Researcher: This site on a bacterial TolC family protein is a long helical surface where aromatic and aliphatic side chains lie among arginines. A binder has to cover the greasy parts while accommodating the charges. Ours is a 69-residue minibinder with two helices.

The target sequence is: MTDPKRGDITNANNVFPFNYTQQPFQANLTVSLPIFTGFGRSLRVSQAREQELDADETVRARRLEVRSSVHARFLALQTAYQAIPVQAANRESARDQLRLAQDRYRLGAGTSLEVSDAQNAVQQAEGDYVNAVYAYHRSVADLEAAVGRSLR

The starting design is: SSAFEILKEFQELNEDMINIIQDLYYDLKEEGDDADEELLEALRSLLRELRRDRRRYQKMIKEAEEEDD

Predicted starting complex, target first:
């Protein structure tokens, strides 16, 4: 294991579950106790070779499916993460508008309807912010499912 | 203050994102010759942005802590 060059990305290289989980050492250990005794050698070699090619194509197809799903979940997570600051700004804008409506009403320059409308806008913006946070957490869970492991 | 608590919340979300994207990057990079280079570049680009934001949040939080003293 090579010492990292002090970059944060190189430290993450020390967590390598895909490469280790596909390590041939464990497959070789299983093969040392084969169940193939009793099979005809020449016919079984030809059939096993064809089965290996089919299995390789099946594995390749599943890797493409996982890659496509992971890519889609990554884009969704990025979108959900970027939405949180937007909704936080919208919430602060709604709170500012409520303060203004309240001040105008106090000074006789506004109506109680304007205050009520601003209160409803704050409630909407608070809900939108909470929903953005939930969408982010759901997107993390979706990505974890697509990768088949916990990322947090 | 409540502004300080909001900054801490954003810092935690930012750290979560950095960890998630780093782990994903290195998991996908270990696919070797079959690695998705377009996705890997997008992950690197996002990591640069997230780390820039991390420095920004750290600075803002330090300034908020000094005001509370």
């Amino acid at each position: 294991m090579t010492d990292p060059k002090r970059g944060d990305i190189t430290n993450a290289n020390n967590v390598f579950p895909f490469n280790y989980t596909q390590q041939p050492f464990q497959a070789n250990l299983t093969v040392s106790l084969p169940i193939f005794t009793g099979f005809g050698r020449s016919l079984r070699v030809s059939q096993a070779r064809e089965q290996e090619l089919d299995a390789d194509e099946t594995v390749r197809a599943r890797r493409l499916e996982v890659r496509s799903s992971v890519h889609a979940r990554f884009l969704a997570l990025q979108t959900a993460y970027q939405a949180i600051p937007v909704q936080a700004a919208n919430r602060e804008s709604a709170r500012d508008q409520l303060r203004l409506a309240q001040d105008r009403y106090r000074l006789g320059a506004g109506t109680s309807l304007e205050v009520s409308d601003a209160q409803n806008a704050v409630q909407q913006a608070e809900g939108d912010y909470v929903n953005a946070v939930y969408a982010y957490h759901r997107s993390v869970a979706d990505l974890e499912a697509a990768v088949g492991r916990s990322l947090r | 203050s409540s502004a300080f608590e909001i900054l801490k919340e954003f810092q935690e979300l930012n750290e979560d994102m950095i960890n998630i994207i780093q782990d994903l990057y290195y998991d996908l990079k270990e696919e070797g010759d079959d690695a998705d280079e377009e996705l890997l570049e997008a992950l690197r680009s996002l990591l640069r942005e997230l780390r820039r934001d991390r420095r920004r949040y750290q600075k803002m939080i330090k300034e908020a802590e000094e005001e509370d003293d």

Modeller: All structures and outcomes here are computed, and no affinity is measured. Each variant is built on the best design so far and compared with it.

Researcher: With p.Glu30Ala, does the binder hold the target any differently?

Modeller: Yes, its predicted hold is weaker. Neither Glu30 nor alanine, in the first helix, keeps a target contact, so the cause seems indirect. The binder shifts: its Asp36 gains a salt bridge to target Arg67 and a hydrogen bond to His71, while its Asp27 loses the bridge to target Arg149.

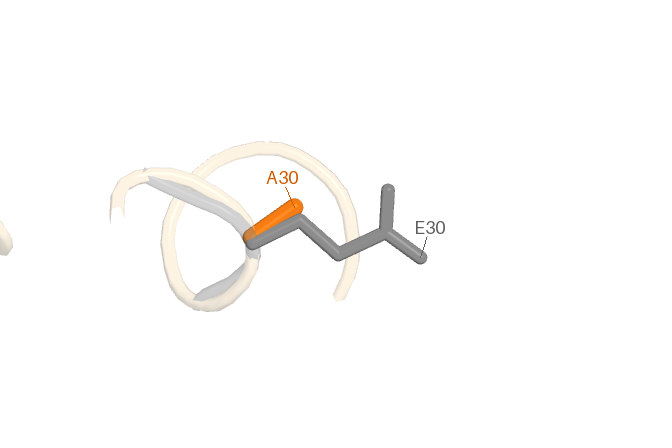
The p.Glu30Ala site has no target residue close enough to draw; close-ups show old side chains in gray, new ones in orange and target residues in blue. Each close-up shows one of several predicted models, with close polar atoms joined by dashes; the text goes by what most predictions agree on, which may be fewer bonds.

Researcher: Is p.Glu31Lys bad news for binding?

Modeller: Yes, very bad news in the prediction, which finds no reliable placement for the binder. Glu31 has no lasting target contact in the starting design. Reversing its charge near an arginine-rich surface could be unfavorable, but that is an inference.

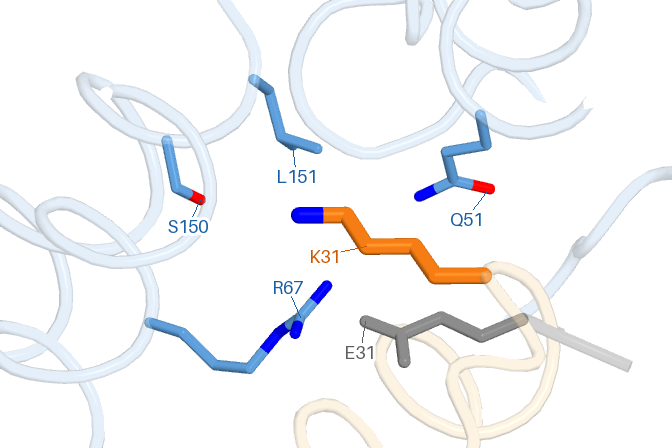
The p.Glu31Lys site with target Gln51, Arg67, Ser150 and Leu151.

Researcher: Is p.Leu24Ile predicted to improve on the best design so far?

Modeller: No, it is a step backward, and the binding mode becomes uncertain. Binder Leu24 rests against target Leu143. Isoleucine is just as greasy but branches closer to the backbone, so shape probably matters here.

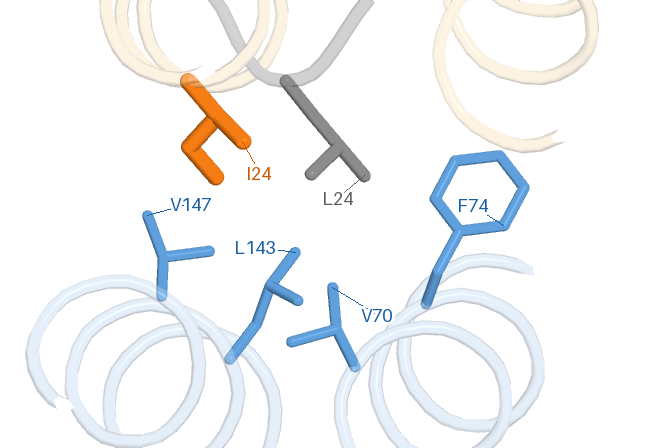
The p.Leu24Ile site with target Val70, Phe74, Leu143 and Val147.

Researcher: Does p.Leu13Tyr improve binding, or is it a liability?

Modeller: It greatly improves predicted binding, and we carry it forward. Leu13, in the first helix, touches target Ile84 and Tyr136. Tyrosine keeps both and also reaches Tyr81 and Val133, suggesting that the ring fills space leucine leaves empty. The binder also shifts, bringing its Ile20 and Asp23 against target Leu151.

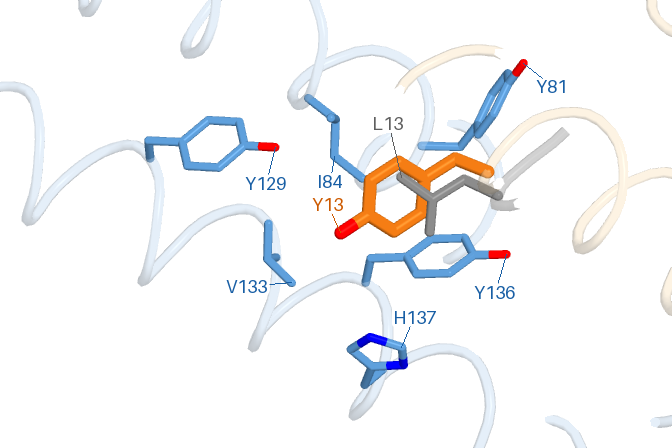
The p.Leu13Tyr site with target Tyr81, Ile84, Tyr129, Val133, Tyr136 and His137.

Researcher: Does p.Met17Ile push affinity up or down?

Modeller: Sharply down, by prediction, with no trustworthy arrangement of the complex. Binder Met17, one turn from Tyr13, nestles among target Leu77, Tyr81 and Tyr136. A long, flexible chain can bend between aromatic rings, which the shorter, branched isoleucine may be unable to do.

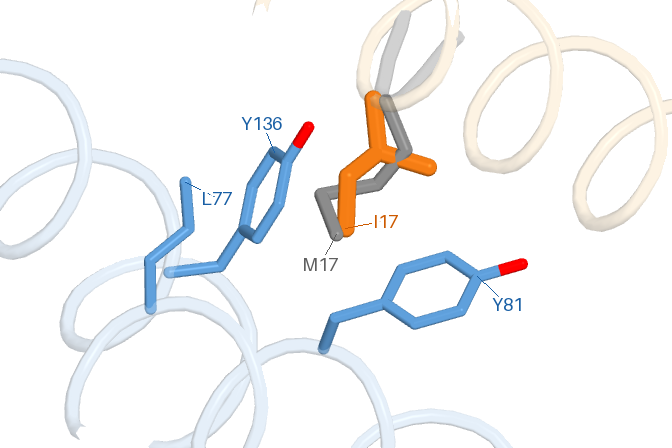
The p.Met17Ile variant laid onto the earlier pose, with target Leu77, Tyr81 and Tyr136.

Researcher: Is p.Glu31Gln predicted to strengthen or weaken binding?

Modeller: To weaken it greatly, leaving the binder's position unresolved. Glu31 still has no stable partner on the target, so contacts do not explain this. Glutamine keeps roughly the same shape, and both it and lysine remove the negative charge, which hints that the charge matters.

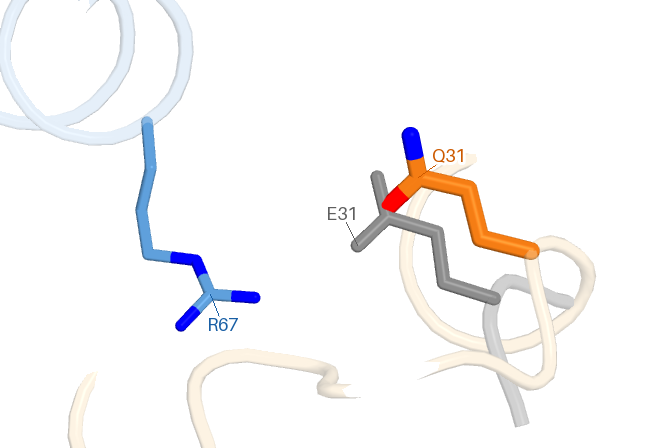
The p.Glu31Gln variant laid onto the earlier pose, with target Arg67.

Researcher: Does p.Ile20Val change the binder's hold?

Modeller: Yes, the modelled hold is far weaker, and no convincing complex emerges. Binder Ile20 lies against target Val140, Leu151 and Arg152. Valine is only one carbon smaller, but that carbon may be needed to span the helix and loop that carry these residues.

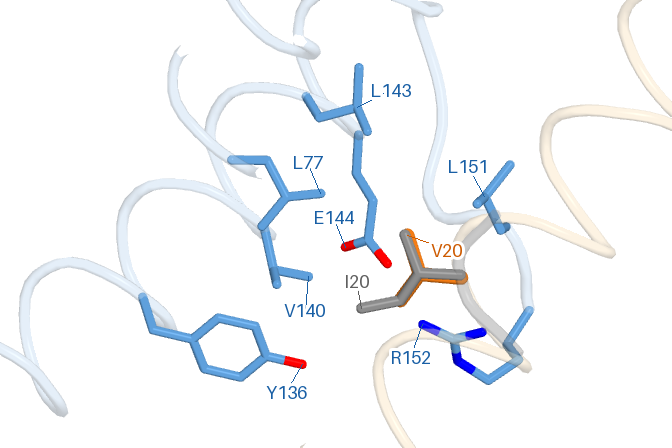
The p.Ile20Val site with target Leu77, Tyr136, Val140, Leu143, Glu144, Leu151 and Arg152.

Researcher: Are p.Phe10Trp, p.Asp23Lys and p.Leu50Met together bad news?

Modeller: Yes, predicted binding falls a long way. Binder Phe10 covers target Pro85 and Ala88, whereas tryptophan keeps only Pro85. Lys23 gives up aspartate's contact with target Leu151, and Met50 meets target Tyr81 as leucine does.

The shifted binder picks up target Val70, Glu144 and Val147. However, its Tyr13 leaves target Tyr81, and its Asp16 loses a hydrogen bond to target Tyr136 and a salt bridge to Arg152. No single mutation can be blamed.

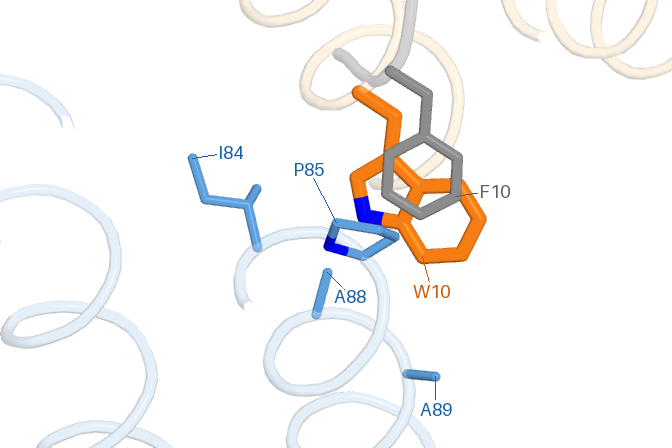
The p.Phe10Trp site with target Ile84, Pro85, Ala88 and Ala89.

Researcher: Is the variant with p.Tyr13Trp, p.Asp34Leu and p.Leu43Lys an improvement?

Modeller: No, it is a large predicted step backward, with no dependable placement. Tryptophan may crowd the space binder Tyr13 occupies. Leucine cannot reproduce the salt bridge from Asp34, in the binder's loop, to target Arg63. Lysine puts a charge where Leu43, in the second helix, meets target Phe74. Any of these could contribute.

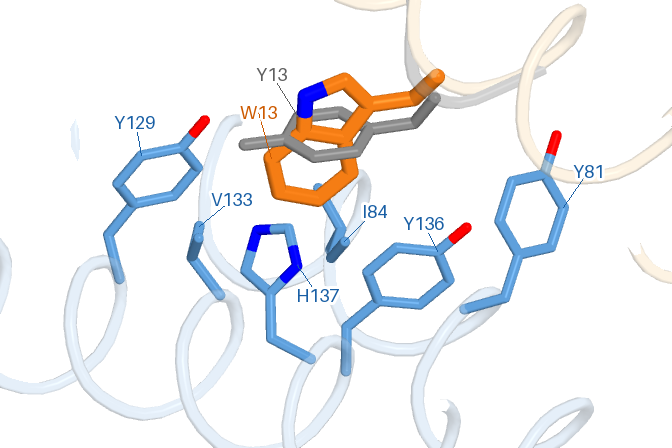
The p.Tyr13Trp site laid onto the earlier pose, with target Tyr81, Ile84, Tyr129, Val133, Tyr136 and His137.

Researcher: Is p.Met17Thr a help or a liability?

Modeller: A severe predicted liability, and the binding mode is unclear. Threonine is short, branched and polar, a poor substitute for methionine among target Leu77, Tyr81 and Tyr136. Since hydrophobic isoleucine also fares badly, reach and flexibility seem to matter beyond greasiness alone.

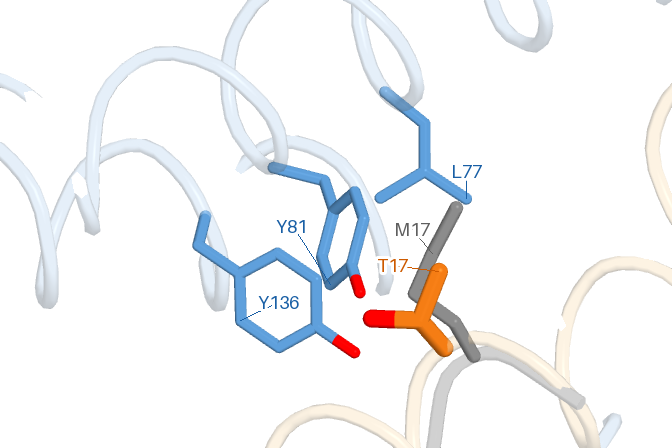
The p.Met17Thr variant laid onto the earlier pose, with target Leu77, Tyr81 and Tyr136.

Researcher: Which way does p.Asp53Gln move affinity?

Modeller: Far down, in the model. Neither side chain at this second-helix position holds a target contact. The binder shifts and its Leu46 loses target Gln78, but the contacts offer little explanation for so large a drop.

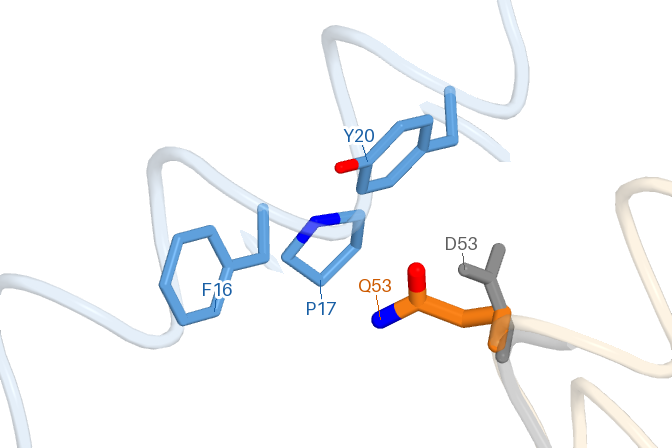
The p.Asp53Gln site, with the old binder laid onto the new pose, and target Phe16, Pro17 and Tyr20.

Researcher: Do p.Glu9Gln, p.Met17Thr and p.Gln22Glu together strengthen or weaken binding?

Modeller: They are predicted to weaken it greatly, and the binder sits differently. Gln9 keeps glutamate's hydrogen bond to target Tyr129 but loses the salt bridge to Arg91. Thr17 hydrogen-bonds to target Tyr136 in place of methionine's broad nonpolar contact. Binder position 22 stays unengaged. As p.Met17Thr is damaging alone, it could account for the result, leaving the other two unjudged.

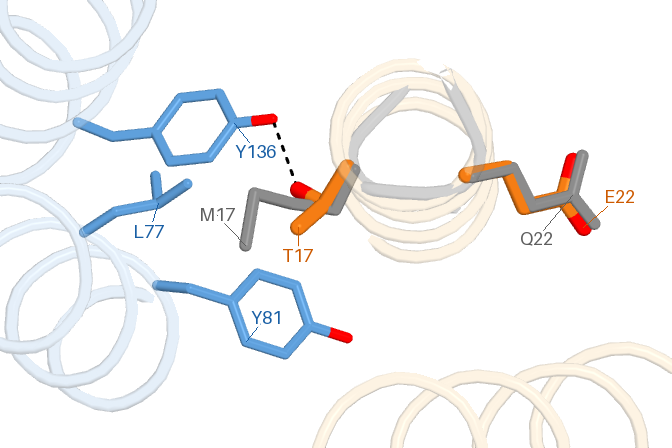
The p.Met17Thr and p.Gln22Glu sites, with the old binder laid onto the new pose, and target Leu77, Tyr81 and Tyr136.

Researcher: With p.Asp23Glu, p.Leu24Asn and p.Leu46Ser, is the hold any different?

Modeller: Yes, it is predicted to be much weaker, and no clear complex forms. Binder Asp23, which touches target Leu151, merely grows longer. The other mutations put small polar groups where binder Leu24 meets target Leu143 and binder Leu46 meets target Phe74 and Gln78. Lost hydrophobic cover is a plausible cause, though the effects cannot be separated.

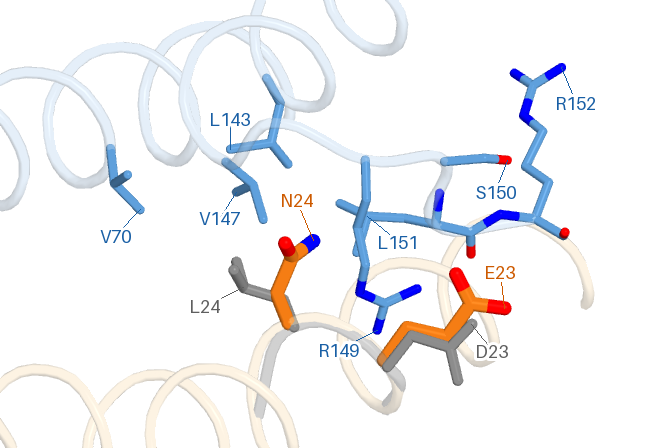
The p.Leu24Asn and p.Asp23Glu sites laid onto the earlier pose, with target Val70, Leu143, Val147, Arg149, Ser150, Leu151 and Arg152.

Researcher: Is combining p.Asp27Ser, p.Ala42Glu and p.Leu46Phe bad news?

Modeller: No, it is good news for predicted binding, and all three are carried forward. Ser27 replaces aspartate's salt bridge to target Arg149 with a hydrogen bond. Ala42 only grazes target Phe74, whereas glutamate lies against His71 and hydrogen-bonds to it. Phe46 keeps leucine's contacts with target Phe74 and Gln78 and adds Tyr81.

Elsewhere, binder Glu49 and Asp53 gain hydrogen bonds to target Gln82 and Tyr81, respectively, and binder Phe10 reaches target Ile84. Binder Ile6 leaves target Glu92, and binder Asp16 loses its links to target Tyr136 and Arg152. Fuller engagement of the second helix may outweigh those losses, but the credit belongs to the set.

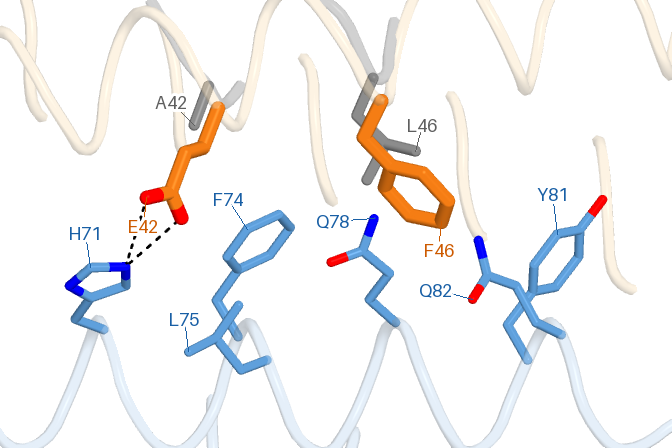
The p.Leu46Phe and p.Ala42Glu sites with target His71, Phe74, Leu75, Gln78, Tyr81 and Gln82.

Researcher: Does p.Asp68Met improve on the best design so far?

Modeller: No, the predictions are roughly equal, so Asp68 stays. This position at the binder's far end engages the target with neither side chain, which probably explains its tolerance.

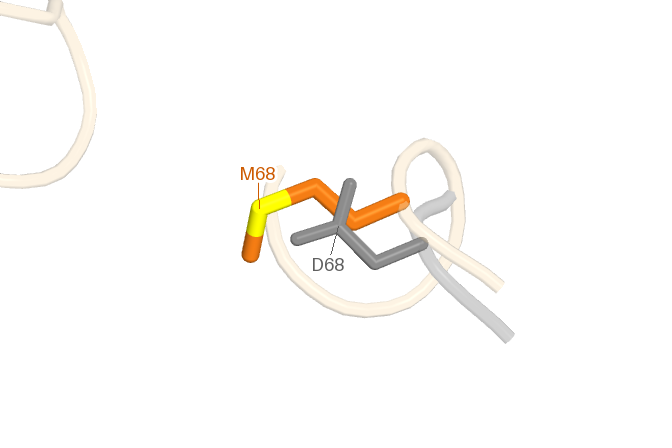
The p.Asp68Met site, with no target residue close enough to draw.

Researcher: Does p.Leu50Phe help binding or hinder it?

Modeller: It hinders predicted binding. Both side chains touch target Tyr81, so the ring adds no partner, and its bulk may be what shifts the binder. Contacts appear with target Leu77, Glu92 and Arg152. Meanwhile, binder Asp23 and Ser27 lose their polar links to target Arg149, and binder Glu31 loses a salt bridge that it makes to target Arg67 in the best design so far.

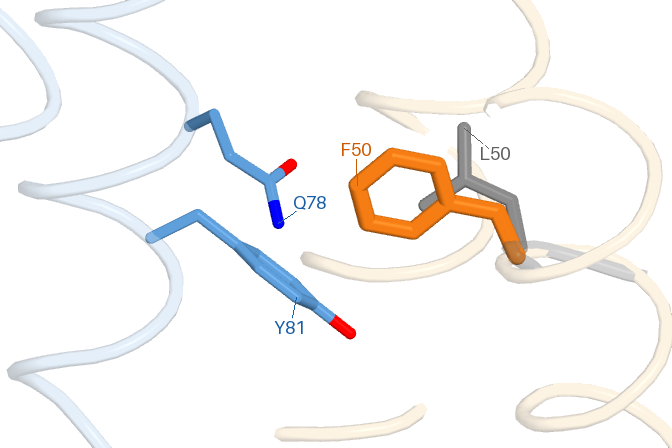
The p.Leu50Phe site, with the old binder laid onto the new pose, and target Gln78 and Tyr81.

Researcher: Does p.Asp34Pro raise or lower affinity?

Modeller: Neither, by prediction, and we keep Asp34. Proline gives up the salt bridge to target Arg63 and the backbone hydrogen bond to Arg67. Binder Glu31 also loses its bridge to that arginine, while binder Ala35 settles against it. These links around the loop seem dispensable, or else are compensated.

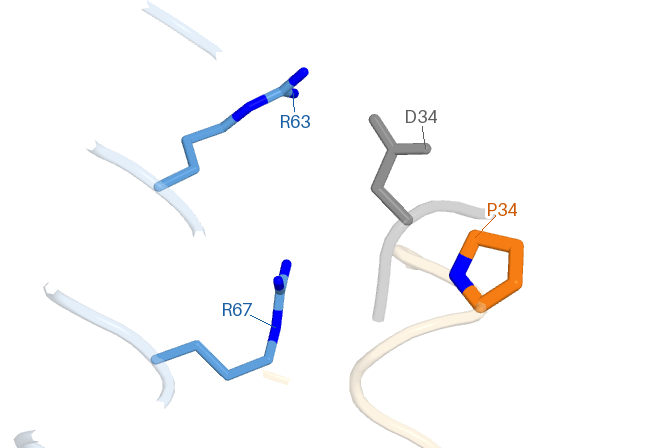
The p.Asp34Pro site with target Arg63 and Arg67.

Researcher: Is p.Phe10Trp alone predicted to strengthen or weaken binding?

Modeller: To weaken it. Binder Phe10 now covers target Ile84, Pro85 and Ala88, and tryptophan loses Ile84. Binder Asp36 gains contact with target Arg67, but binder Tyr13 and Asp53 both let go of target Tyr81. The earlier variant containing Trp10 also loses that Tyr13 contact, so the larger ring may disturb its neighbors.

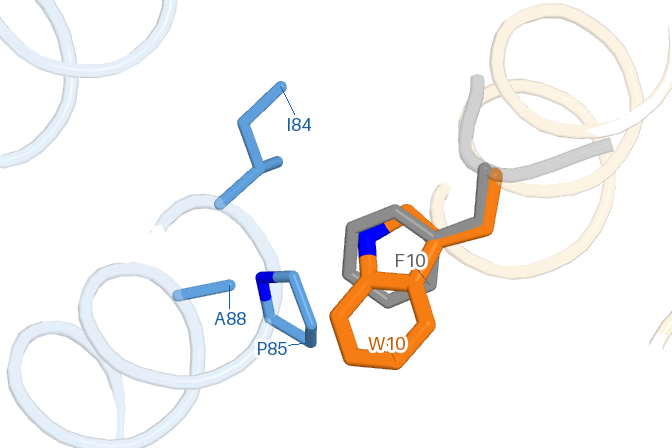
The p.Phe10Trp site with target Ile84, Pro85 and Ala88.

Researcher: Which design comes out best overall?

Modeller: The one carrying p.Leu13Tyr, p.Asp27Ser, p.Ala42Glu and p.Leu46Phe. It is predicted to bind far better than the starting design, with a confidently modelled interface.

Its sequence is: SSAFEILKEFQEYNEDMINIIQDLYYSLKEEGDDADEELLEELRSFLRELRRDRRRYQKMIKEAEEEDD

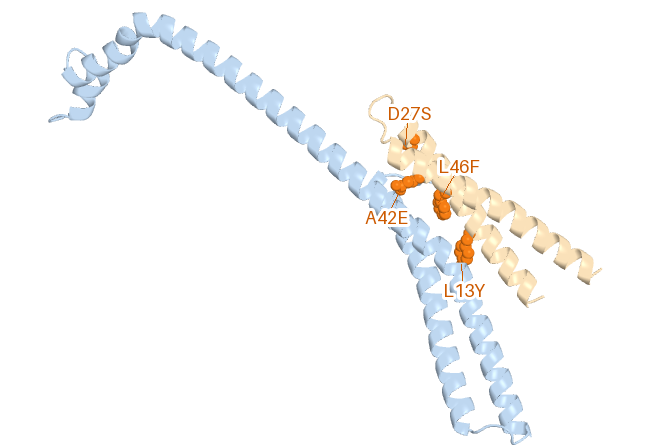
The whole final complex, with the target in pale blue, the binder in pale orange and side chains that differ from the start as orange spheres.

Researcher: What does this target want from a binder?

Modeller: The predictions favor a closely fitted hydrophobic stripe on the binder's first helix: phenylalanine at 10, tyrosine at 13, flexible methionine at 17, isoleucine at 20 and leucine at 24. Tyr13, set among target Tyr81, Ile84 and Tyr136, is the only gain traced to a single mutation.

On the second helix, they favor nonpolar cover for target Phe74 and Tyr81, supplied by binder Leu39, Leu43, Phe46 and Leu50, with Glu42 pairing with target His71. The evidence for Phe46 and Glu42 comes only in combination with Ser27. Binder Glu30, Glu31 and Asp53 appear worth keeping even where contacts do not show why, while positions 34 and 68 each tolerate the substitution tried alone.

The predictions disfavor short, branched side chains at binder position 17, trimming 20, altered branching at 24, bulkier rings at 10 or 50, and removing the negative charge at 31.